Client: The target is a barstar family protein from Streptomyces.
Target sequence: MNLEPGLTVIRPDDADSLIEVAVAEGCPLYQFSTYDQSGSEALFDAVRSALPLDPPVVGSSSWDALSDSLWEGIHSKKHGRVAILWTDATTFADENPEDYRIAIAILKDMAESLSDETATVGRPTDVCIYVGRREKPVR
Starting nanobody, numbered sequentially like the target: QVQLVESGGALVQPGGSLRLSCAASGFIVSLYKMRWYRQAPGKEREWVAGMLFALDRTSYEDSVKGRFTISRDDARNTVYLQMNSLKPEDTAVYYCNVRLEEDYWGQGTQVTVSS

This is the structural model for those sequences.
Amino acid sequence: MNLEPGLTVIRPDDADSLIEVAVAEGCPLYQFSTYDQSGSEALFDAVRSALPLDPPVVGSSSWDALSDSLWEGIHSKKHGRVAILWTDATTFADENPEDYRIAIAILKDMAESLSDETATVGRPTDVCIYVGRREKPVR
Amino acid sequence: QVQLVESGGALVQPGGSLRLSCAASGFIVSLYKMRWYRQAPGKEREWVAGMLFALDRTSYEDSVKGRFTISRDDARNTVYLQMNSLKPEDTAVYYCNVRLEEDYWGQGTQVTVSS
Repeated sequence: MNLEPGLTVIRPDDADSLIEVAVAEGCPLYQFSTYDQSGSEALFDAVRSALPLDPPVVGSSSWDALSDSLWEGIHSKKHGRVAILWTDATTFADENPEDYRIAIAILKDMAESLSDETATVGRPTDVCIYVGRREKPVR
Repeated sequence: QVQLVESGGALVQPGGSLRLSCAASGFIVSLYKMRWYRQAPGKEREWVAGMLFALDRTSYEDSVKGRFTISRDDARNTVYLQMNSLKPEDTAVYYCNVRLEEDYWGQGTQVTVSS
């Protein structure tokens, strides 16, 4: 498994392999988990506790505020590449698909904009995002 | 030298509109992410809106989405915040911000929404 910029959905079982690759390549890695929770506040809490935010998200459950803060938090670390792992999103995705789709779209958009030379004034970051999700069996 | 100067704050009635301006010098607004914050008395400064101009992307705090619009005038090197359908809870000092090597802030402009 190679670290690739953008957002990739992986099986939860592959998370340990991803962690090993990031460590072996010296790539900064941020991990968060929603466990068996599906409320949007659980996701905001997980992100606030695990990901670099600048400024801190204060009393808000706004996706735009979180996205703005995370973008700046990652950019200010001045790494050429980072990895982000949502270790197991299965319960969240299954029970709250609308917020899951919003979260995925925001993460993809953030990775795209952080990789853009112009948007970052010549200092892009390759953001490699991985979302662990178990697919439901097809009948 | 980096400088941000906000203007346009006023006393308005609920339901009214205002346009705030942030005149910038020392950098080109169209190259950087610009943000608006506000601070009500006794509260923490809170993010209101942002614009990543290179990708023409705007974002807004939920309570202002649909009512406020961030924009720019490149010829005047100025960022705007158009505020419509103003409510008493929008009363605050409004600041613009840019992050270069560090955060730069304007002095703020007071918006008061009251009958």
Structures and outcomes alike are computed, not measured: each effect comes from comparing how a structure prediction model scores the interfaces. Take L55G first. What does Leu55 do, and what follows from the swap?

Consultant: Leu55 sits in CDR2 of the binder and packs on the target's Ser113, at a helix, and Ala119, in a loop. The variant ranks lower than the starting design, so Leu55 stays. The model gives no reliable placement for Gly55, so its contacts can't be read. A likely reason is lost bulk: glycine has no side chain with which to cover those two residues.

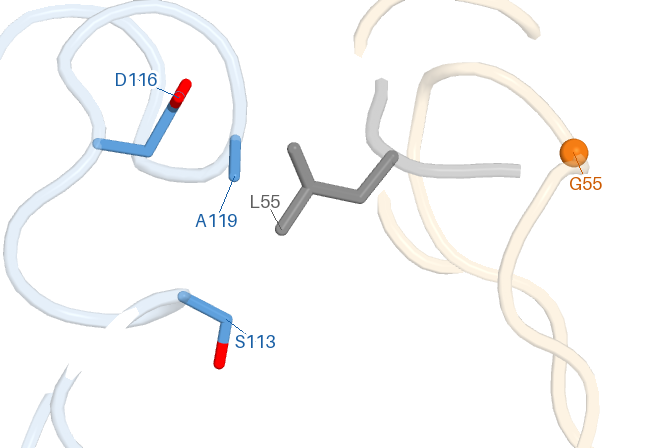
L55G, laid onto the earlier design's pose, with the old side chain in gray, the new residue in orange and the target's Ser113, Asp116 and Ala119 in blue. Throughout, dashed lines are the polar contacts of just the one model drawn; the text follows the consensus of the predictions, so the two can differ.

Client: Two positions along in CDR2 is Arg57. What about R57L?

Consultant: Arg57 forms a salt bridge with the target's Asp109, a helix residue. Predicted binding is reduced by the swap, and the arginine is kept. Leu57 has no pose firm enough to interpret. Still, leucine carries no charge, so it can't replace the salt bridge, which probably accounts for at least part of the drop.

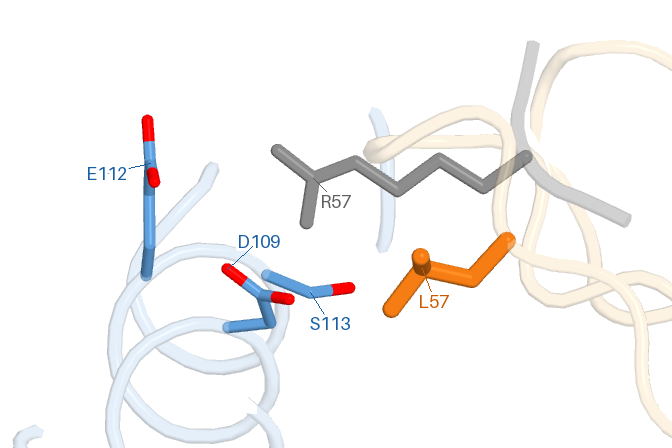
R57L, with the target's Asp109, Glu112 and Ser113.

Client: Now three swaps together: Y32W + R35Q + L52W. What do the old residues touch?

Consultant: Tyr32 and Arg35 are in CDR1, Leu52 in CDR2. Tyr32 packs on the target's Val121, Arg35 makes salt bridges with Asp68 and Glu72, and Leu52 packs on Ala119. The trio is a poorer predicted binder than the running best, which is still the starting design. None of the three new side chains is placed with confidence. Losing the charge of Arg35 beside two acids is a plausible cost, but the wider tryptophans could also matter, and this variant can't separate them.

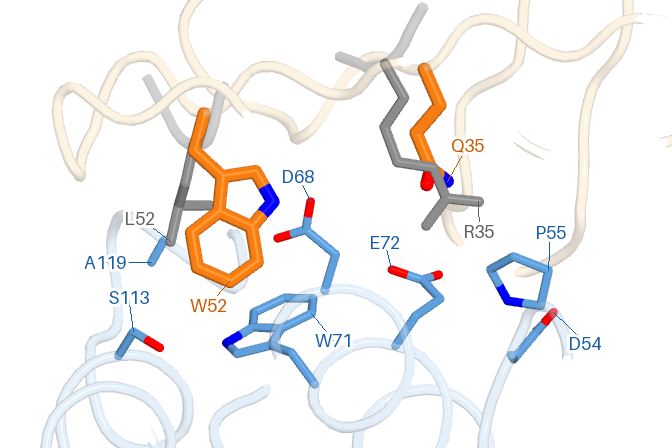
L52W and R35Q, with the target's Asp54, Pro55, Asp68, Trp71, Glu72, Ser113 and Ala119.

Client: A smaller change, then: A54S, in CDR2.

Consultant: Ala54 packs on Thr118 and Ala119, in a target loop. Adding one hydroxyl is predicted to diminish binding, so Ala54 remains. The pose of Ser54 is too uncertain to show why. One possibility is that this small contact prefers a nonpolar side chain, but the contacts themselves don't settle it.

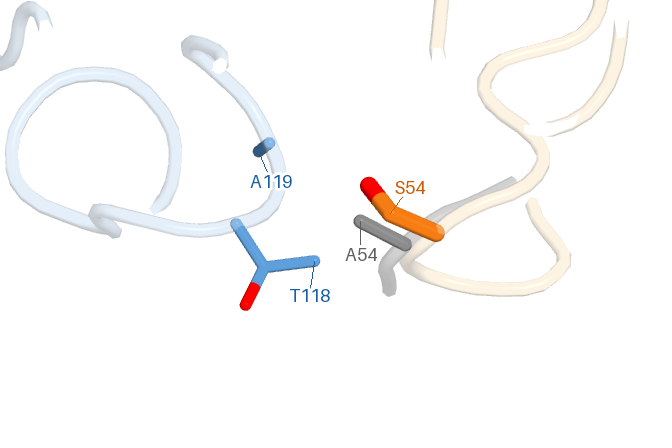
A54S, with the target's Thr118 and Ala119.

Client: R99K keeps the positive charge. What does Arg99 do before the swap?

Consultant: It lies in CDR3, makes salt bridges with the target's Asp54 and Glu72, and also packs on Glu72. With lysine there, the design ranks far higher, and R99K is carried forward into the new running best. Lys99 keeps the salt bridge with Asp54 and the packing on Glu72, but not the salt bridge with Glu72. Elsewhere, the binder's Lys33 gains a salt bridge with Glu72, and its Glu101 gains one with the target's Lys78. The benefit may therefore come from charges being better shared across the interface, since Lys99 itself makes fewer contacts than Arg99 did.

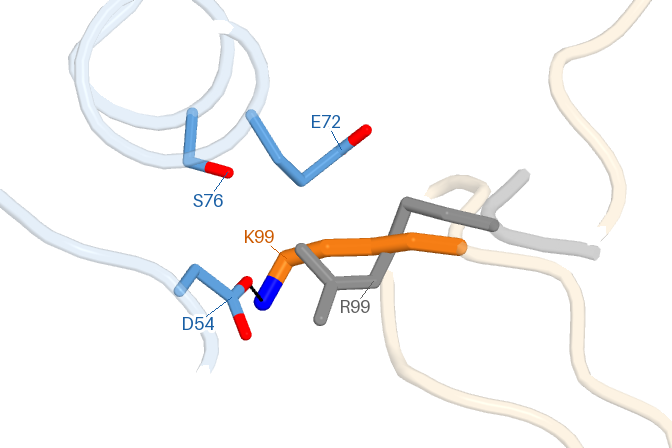
R99K, with the target's Asp54, Glu72 and Ser76.

Client: That brings up Lys33 in CDR1. What happens with K33L?

Consultant: In the running best, the side chain of Lys33 hydrogen-bonds to the backbone of Asp68, forms salt bridges with Asp68 and Glu72, and packs on Trp71. The predicted effect of the swap is strongly negative, and Lys33 is retained. Leu33 can't be placed dependably. Leucine could still offer a nonpolar surface to Trp71, but it has no charge to answer the two acids, and that is the likeliest reason for so large a fall.

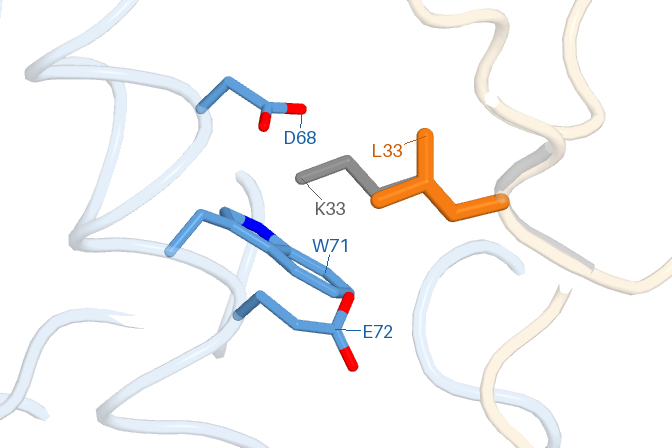
K33L, laid onto the earlier design's pose, with the target's Asp68, Trp71 and Glu72.

Client: S59R puts a long, charged side chain at the end of CDR2. What is Ser59 doing there?

Consultant: Only packing on the target's Asp64. The arginine variant is a better predicted binder and becomes the running best, now carrying R99K and S59R. Arg59 still packs on Asp64, reaches Ser67 and Asp68 as well, and forms a salt bridge with Asp109. A positive charge among several acids is a reasonable explanation.

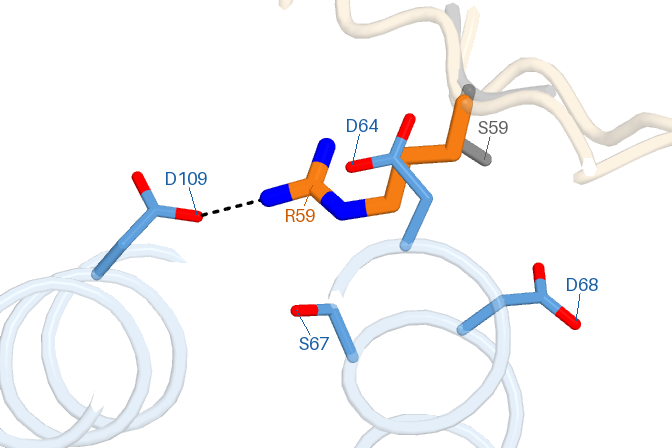
S59R, with the target's Asp64, Ser67, Asp68 and Asp109.

Client: Next, Y32F + R35S + L52S, which revisits three earlier positions.

Consultant: Tyr32 still packs on Val121. Arg35 now has a salt bridge with Asp68, packs on Glu72, and hydrogen-bonds through its side chain to the backbone of Asp54. Leu52 packs on Trp71 and Ala119. Together, the swaps make a far poorer predicted binder, and none is adopted. The new side chains have no trustworthy positions. Serine is short and uncharged, so it can't stand in for Arg35's salt bridge, and it covers less nonpolar surface than Leu52. How much each swap contributes stays unknown.

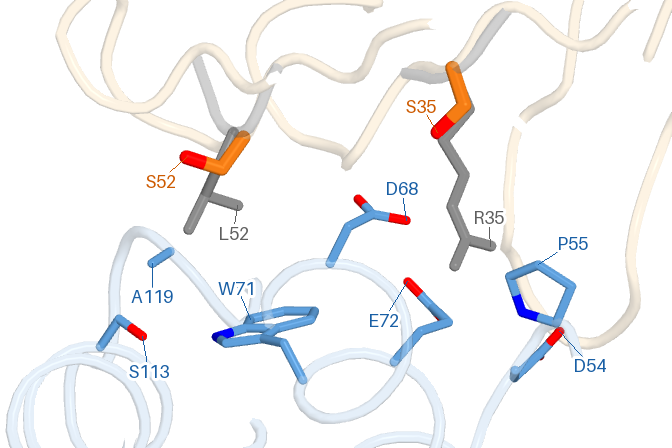
R35S and L52S, laid onto the earlier design's pose, with the target's Asp54, Pro55, Asp68, Trp71, Glu72, Ser113 and Ala119.

Client: Back to Arg57, this time with an aromatic: R57Y.

Consultant: Arg57 still holds its salt bridge with Asp109. Predicted binding is much reduced, so the arginine stays. Tyr57 settles on no target residue, and the binder's Arg59 loses its packing on Ser67. As with leucine, the swap removes a positive charge facing an acid, and the ring doesn't appear to make up for it.

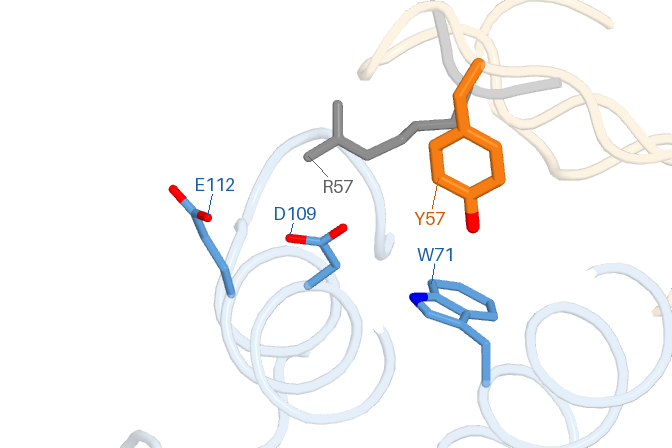
R57Y, with the target's Trp71, Asp109 and Glu112.

Client: Another trio: Y32F + G50R + R59S. Where do these stand beforehand?

Consultant: Tyr32 packs on Val121. Gly50, in CDR2, only grazes Asp68. Arg59 packs on Asp64, Ser67 and Asp68 and has its salt bridge with Asp109. The variant ranks far lower than the running best, which is unchanged. No new side chain has a clear pose. R59S gives up a charged contact, while G50R forces a large side chain into a spot held by glycine; either could hurt, and the contacts don't say which does.

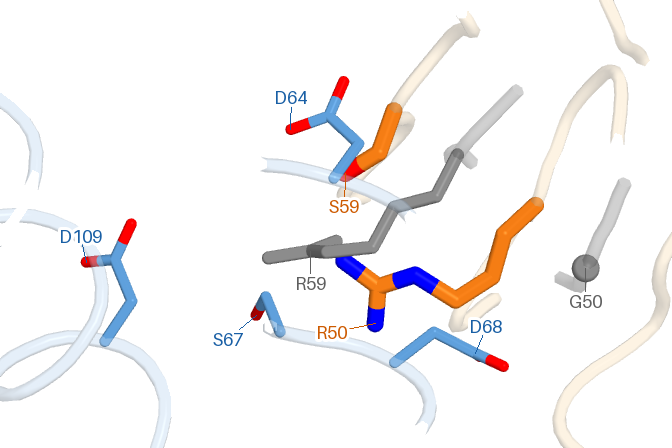
R59S and G50R, with the target's Asp64, Ser67, Asp68 and Asp109.

Client: And L52M + R59S + D103H?

Consultant: Leu52 packs on Trp71 and Ala119, and Arg59 has the contacts just described. Asp103, in CDR3, sits close to the target's Asp54, like charge against like. This combination is predicted to boost binding, and all three swaps are carried forward. Met52 packs on Trp71 and Ser113, Ser59 on Asp64 alone, and His103 both hydrogen-bonds to Asp54 and packs on it. There are losses too: Lys33 gives up its salt bridge with Glu72 and its hydrogen bond to the backbone of Asp68, and Arg35 its hydrogen bond to the backbone of Asp54, though Arg35 now packs on Asp68. Relieving the repulsion at Asp54 is an attractive explanation, but no variant isolates D103H.

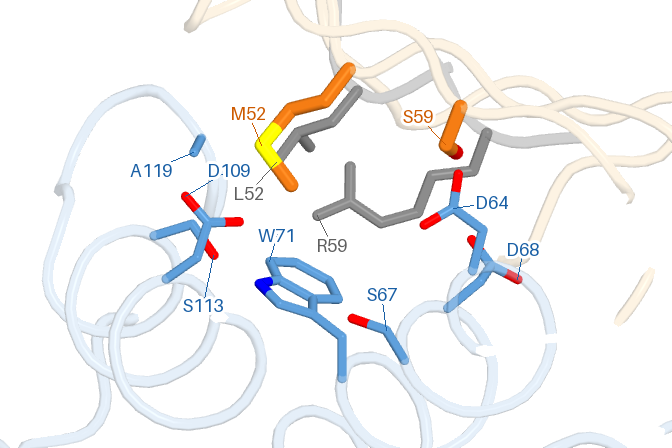
L52M and R59S, with the target's Asp64, Ser67, Asp68, Trp71, Asp109, Ser113 and Ala119.

Client: In that background, what does R57H do?

Consultant: Arg57 now has salt bridges with both Asp109 and Glu112. The histidine variant ranks lower, and Arg57 is kept. His57 finds no lasting contact with the target. Histidine is shorter than arginine and mostly uncharged at neutral pH, so it is probably a weak substitute beside two acids.

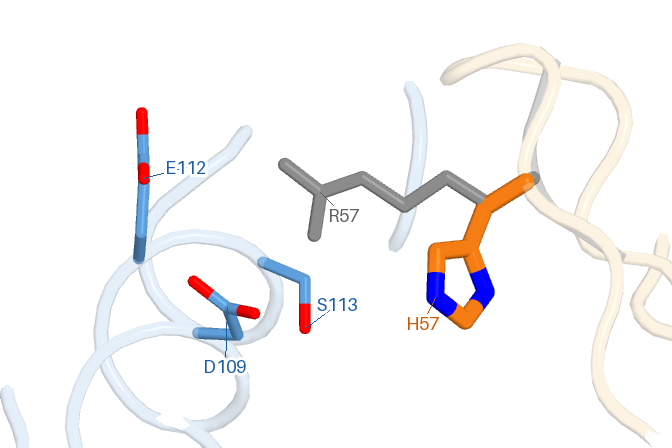
R57H, with the target's Asp109, Glu112 and Ser113.

Client: Then L55Y, at the position where glycine was tried.

Consultant: Leu55 packs on Ser113 and Ala119, as before. Predicted binding is essentially unchanged, and the swap isn't carried forward. Tyr55 packs on Ser113 and Asp116 and hydrogen-bonds to Asp116, but contact with Ala119 goes, as does Arg57's salt bridge with Glu112. Gains and losses may roughly cancel.

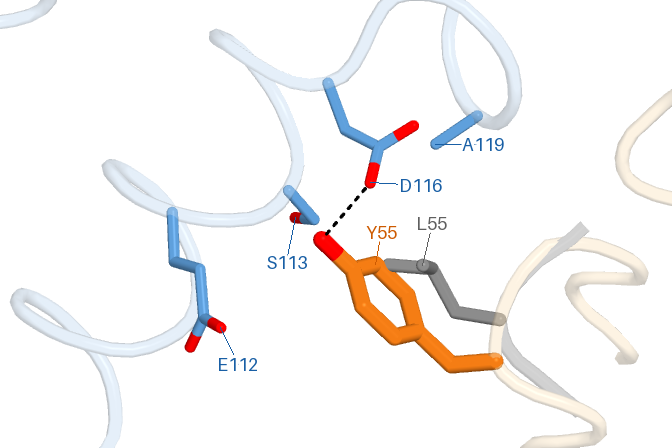
L55Y, with the target's Glu112, Ser113, Asp116 and Ala119.

Client: What about K99T in CDR3?

Consultant: Lys99 has a salt bridge with Asp54, packs on Glu72 and hydrogen-bonds to Ser76. Threonine there is predicted to diminish binding severely, so the lysine stays. Thr99 keeps only the packing on Glu72. Three contacts vanish elsewhere: Met52 with Ser113, Arg57 with Glu112, and Glu101 with Lys78. Threonine is short and neutral, so losing the charge opposite Asp54 is the simplest reading.

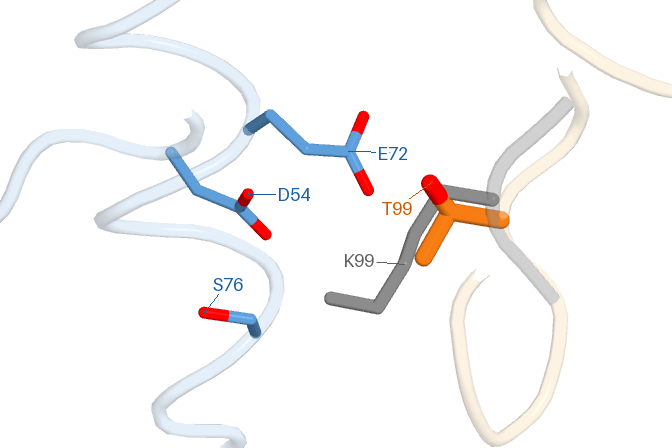
K99T, with the target's Asp54, Glu72 and Ser76.

Client: D56N removes a negative charge from CDR2. Does Asp56 touch the target?

Consultant: Not steadily, and neither does Asn56. The variant ranks about level with the running best, which stays as it is. With no direct contact before or after, a small effect is unsurprising.

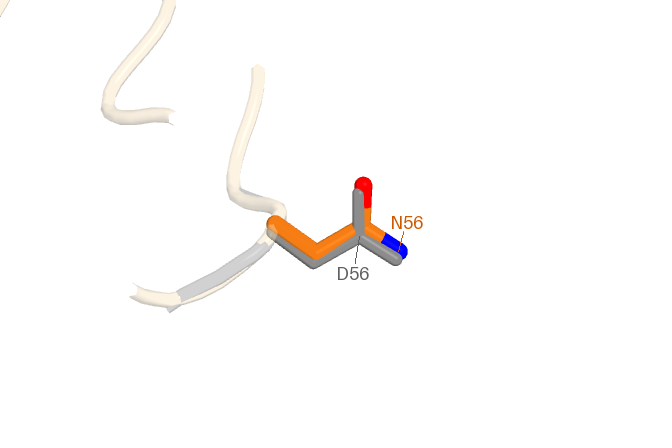
D56N, with no target residue close enough to be drawn.

Client: And L55Q?

Consultant: Leu55 again starts out packed on Ser113 and Ala119. The predicted effect is negative, and leucine is kept. Yet Gln55 keeps both packing contacts and adds hydrogen bonds to Ser113 and Asp116, while Ala54 loses its packing on Ala119. The contacts alone don't explain the drop; a cost for placing a polar side chain where a nonpolar one sat is only a possibility.

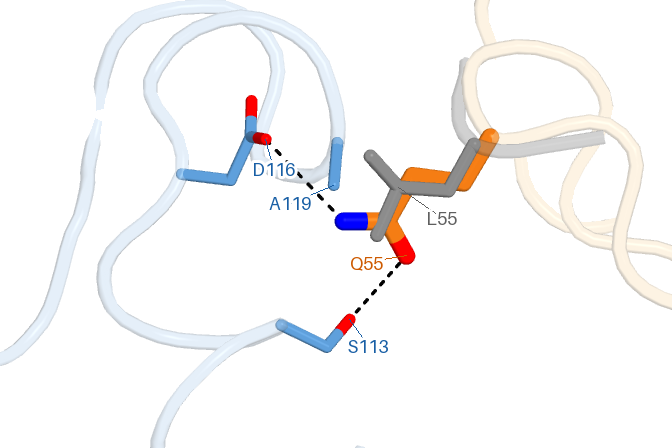
L55Q, with the target's Ser113, Asp116 and Ala119.

Client: Which design leads overall, and what does it carry?

Consultant: The one with L52M, R99K and D103H; residue 59 is serine again, as at the start. It ranks far higher than the starting design.
Best design: QVQLVESGGALVQPGGSLRLSCAASGFIVSLYKMRWYRQAPGKEREWVAGMMFALDRTSYEDSVKGRFTISRDDARNTVYLQMNSLKPEDTAVYYCNVKLEEHYWGQGTQVTVSS

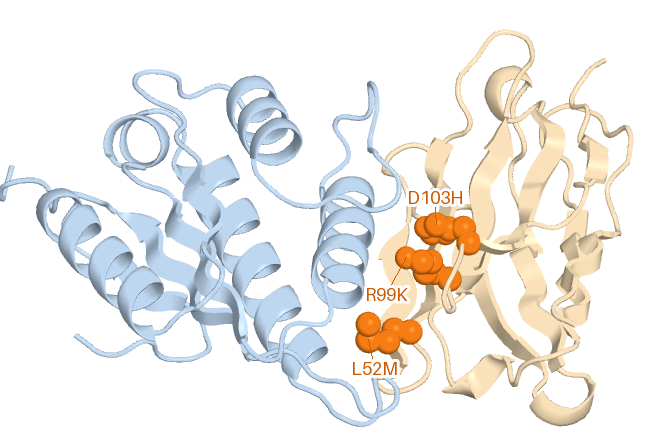
The whole complex, target in pale blue and binder in pale orange, with the side chains that differ from the start as orange spheres.

Client: So what does this target want from a binder?

Consultant: Mostly positive charge, because the surface it offers is rich in acids. The predictions favor lysine at 33, facing Asp68 beside Trp71, and arginine at 57, facing Asp109 and Glu112; leucine, tyrosine and histidine all fall short at 57. At 99 they favor lysine, near Asp54 and Glu72, well above arginine or threonine. Arg35 probably matters for the same reason, though its replacements were only tried in company.

Around Ser113, Thr118 and Ala119, the predictions favor nonpolar contact: alanine at 54, and leucine at 55, where tyrosine does equally well but glycine and glutamine don't. Leucine or methionine suits 52, with the doubt that comes from grouped swaps. Keeping Tyr32 and Gly50 is the cautious choice, since their replacements appear only in losing groups.

Position 59 is more open: arginine helps when swapped alone, yet serine sits in the best design, and arginine hasn't been tried alongside Met52 and His103. Position 56 tolerates asparagine. What to avoid is neutral side chains where a lysine or arginine meets an acid and, more tentatively, a negative charge at 103 close to Asp54.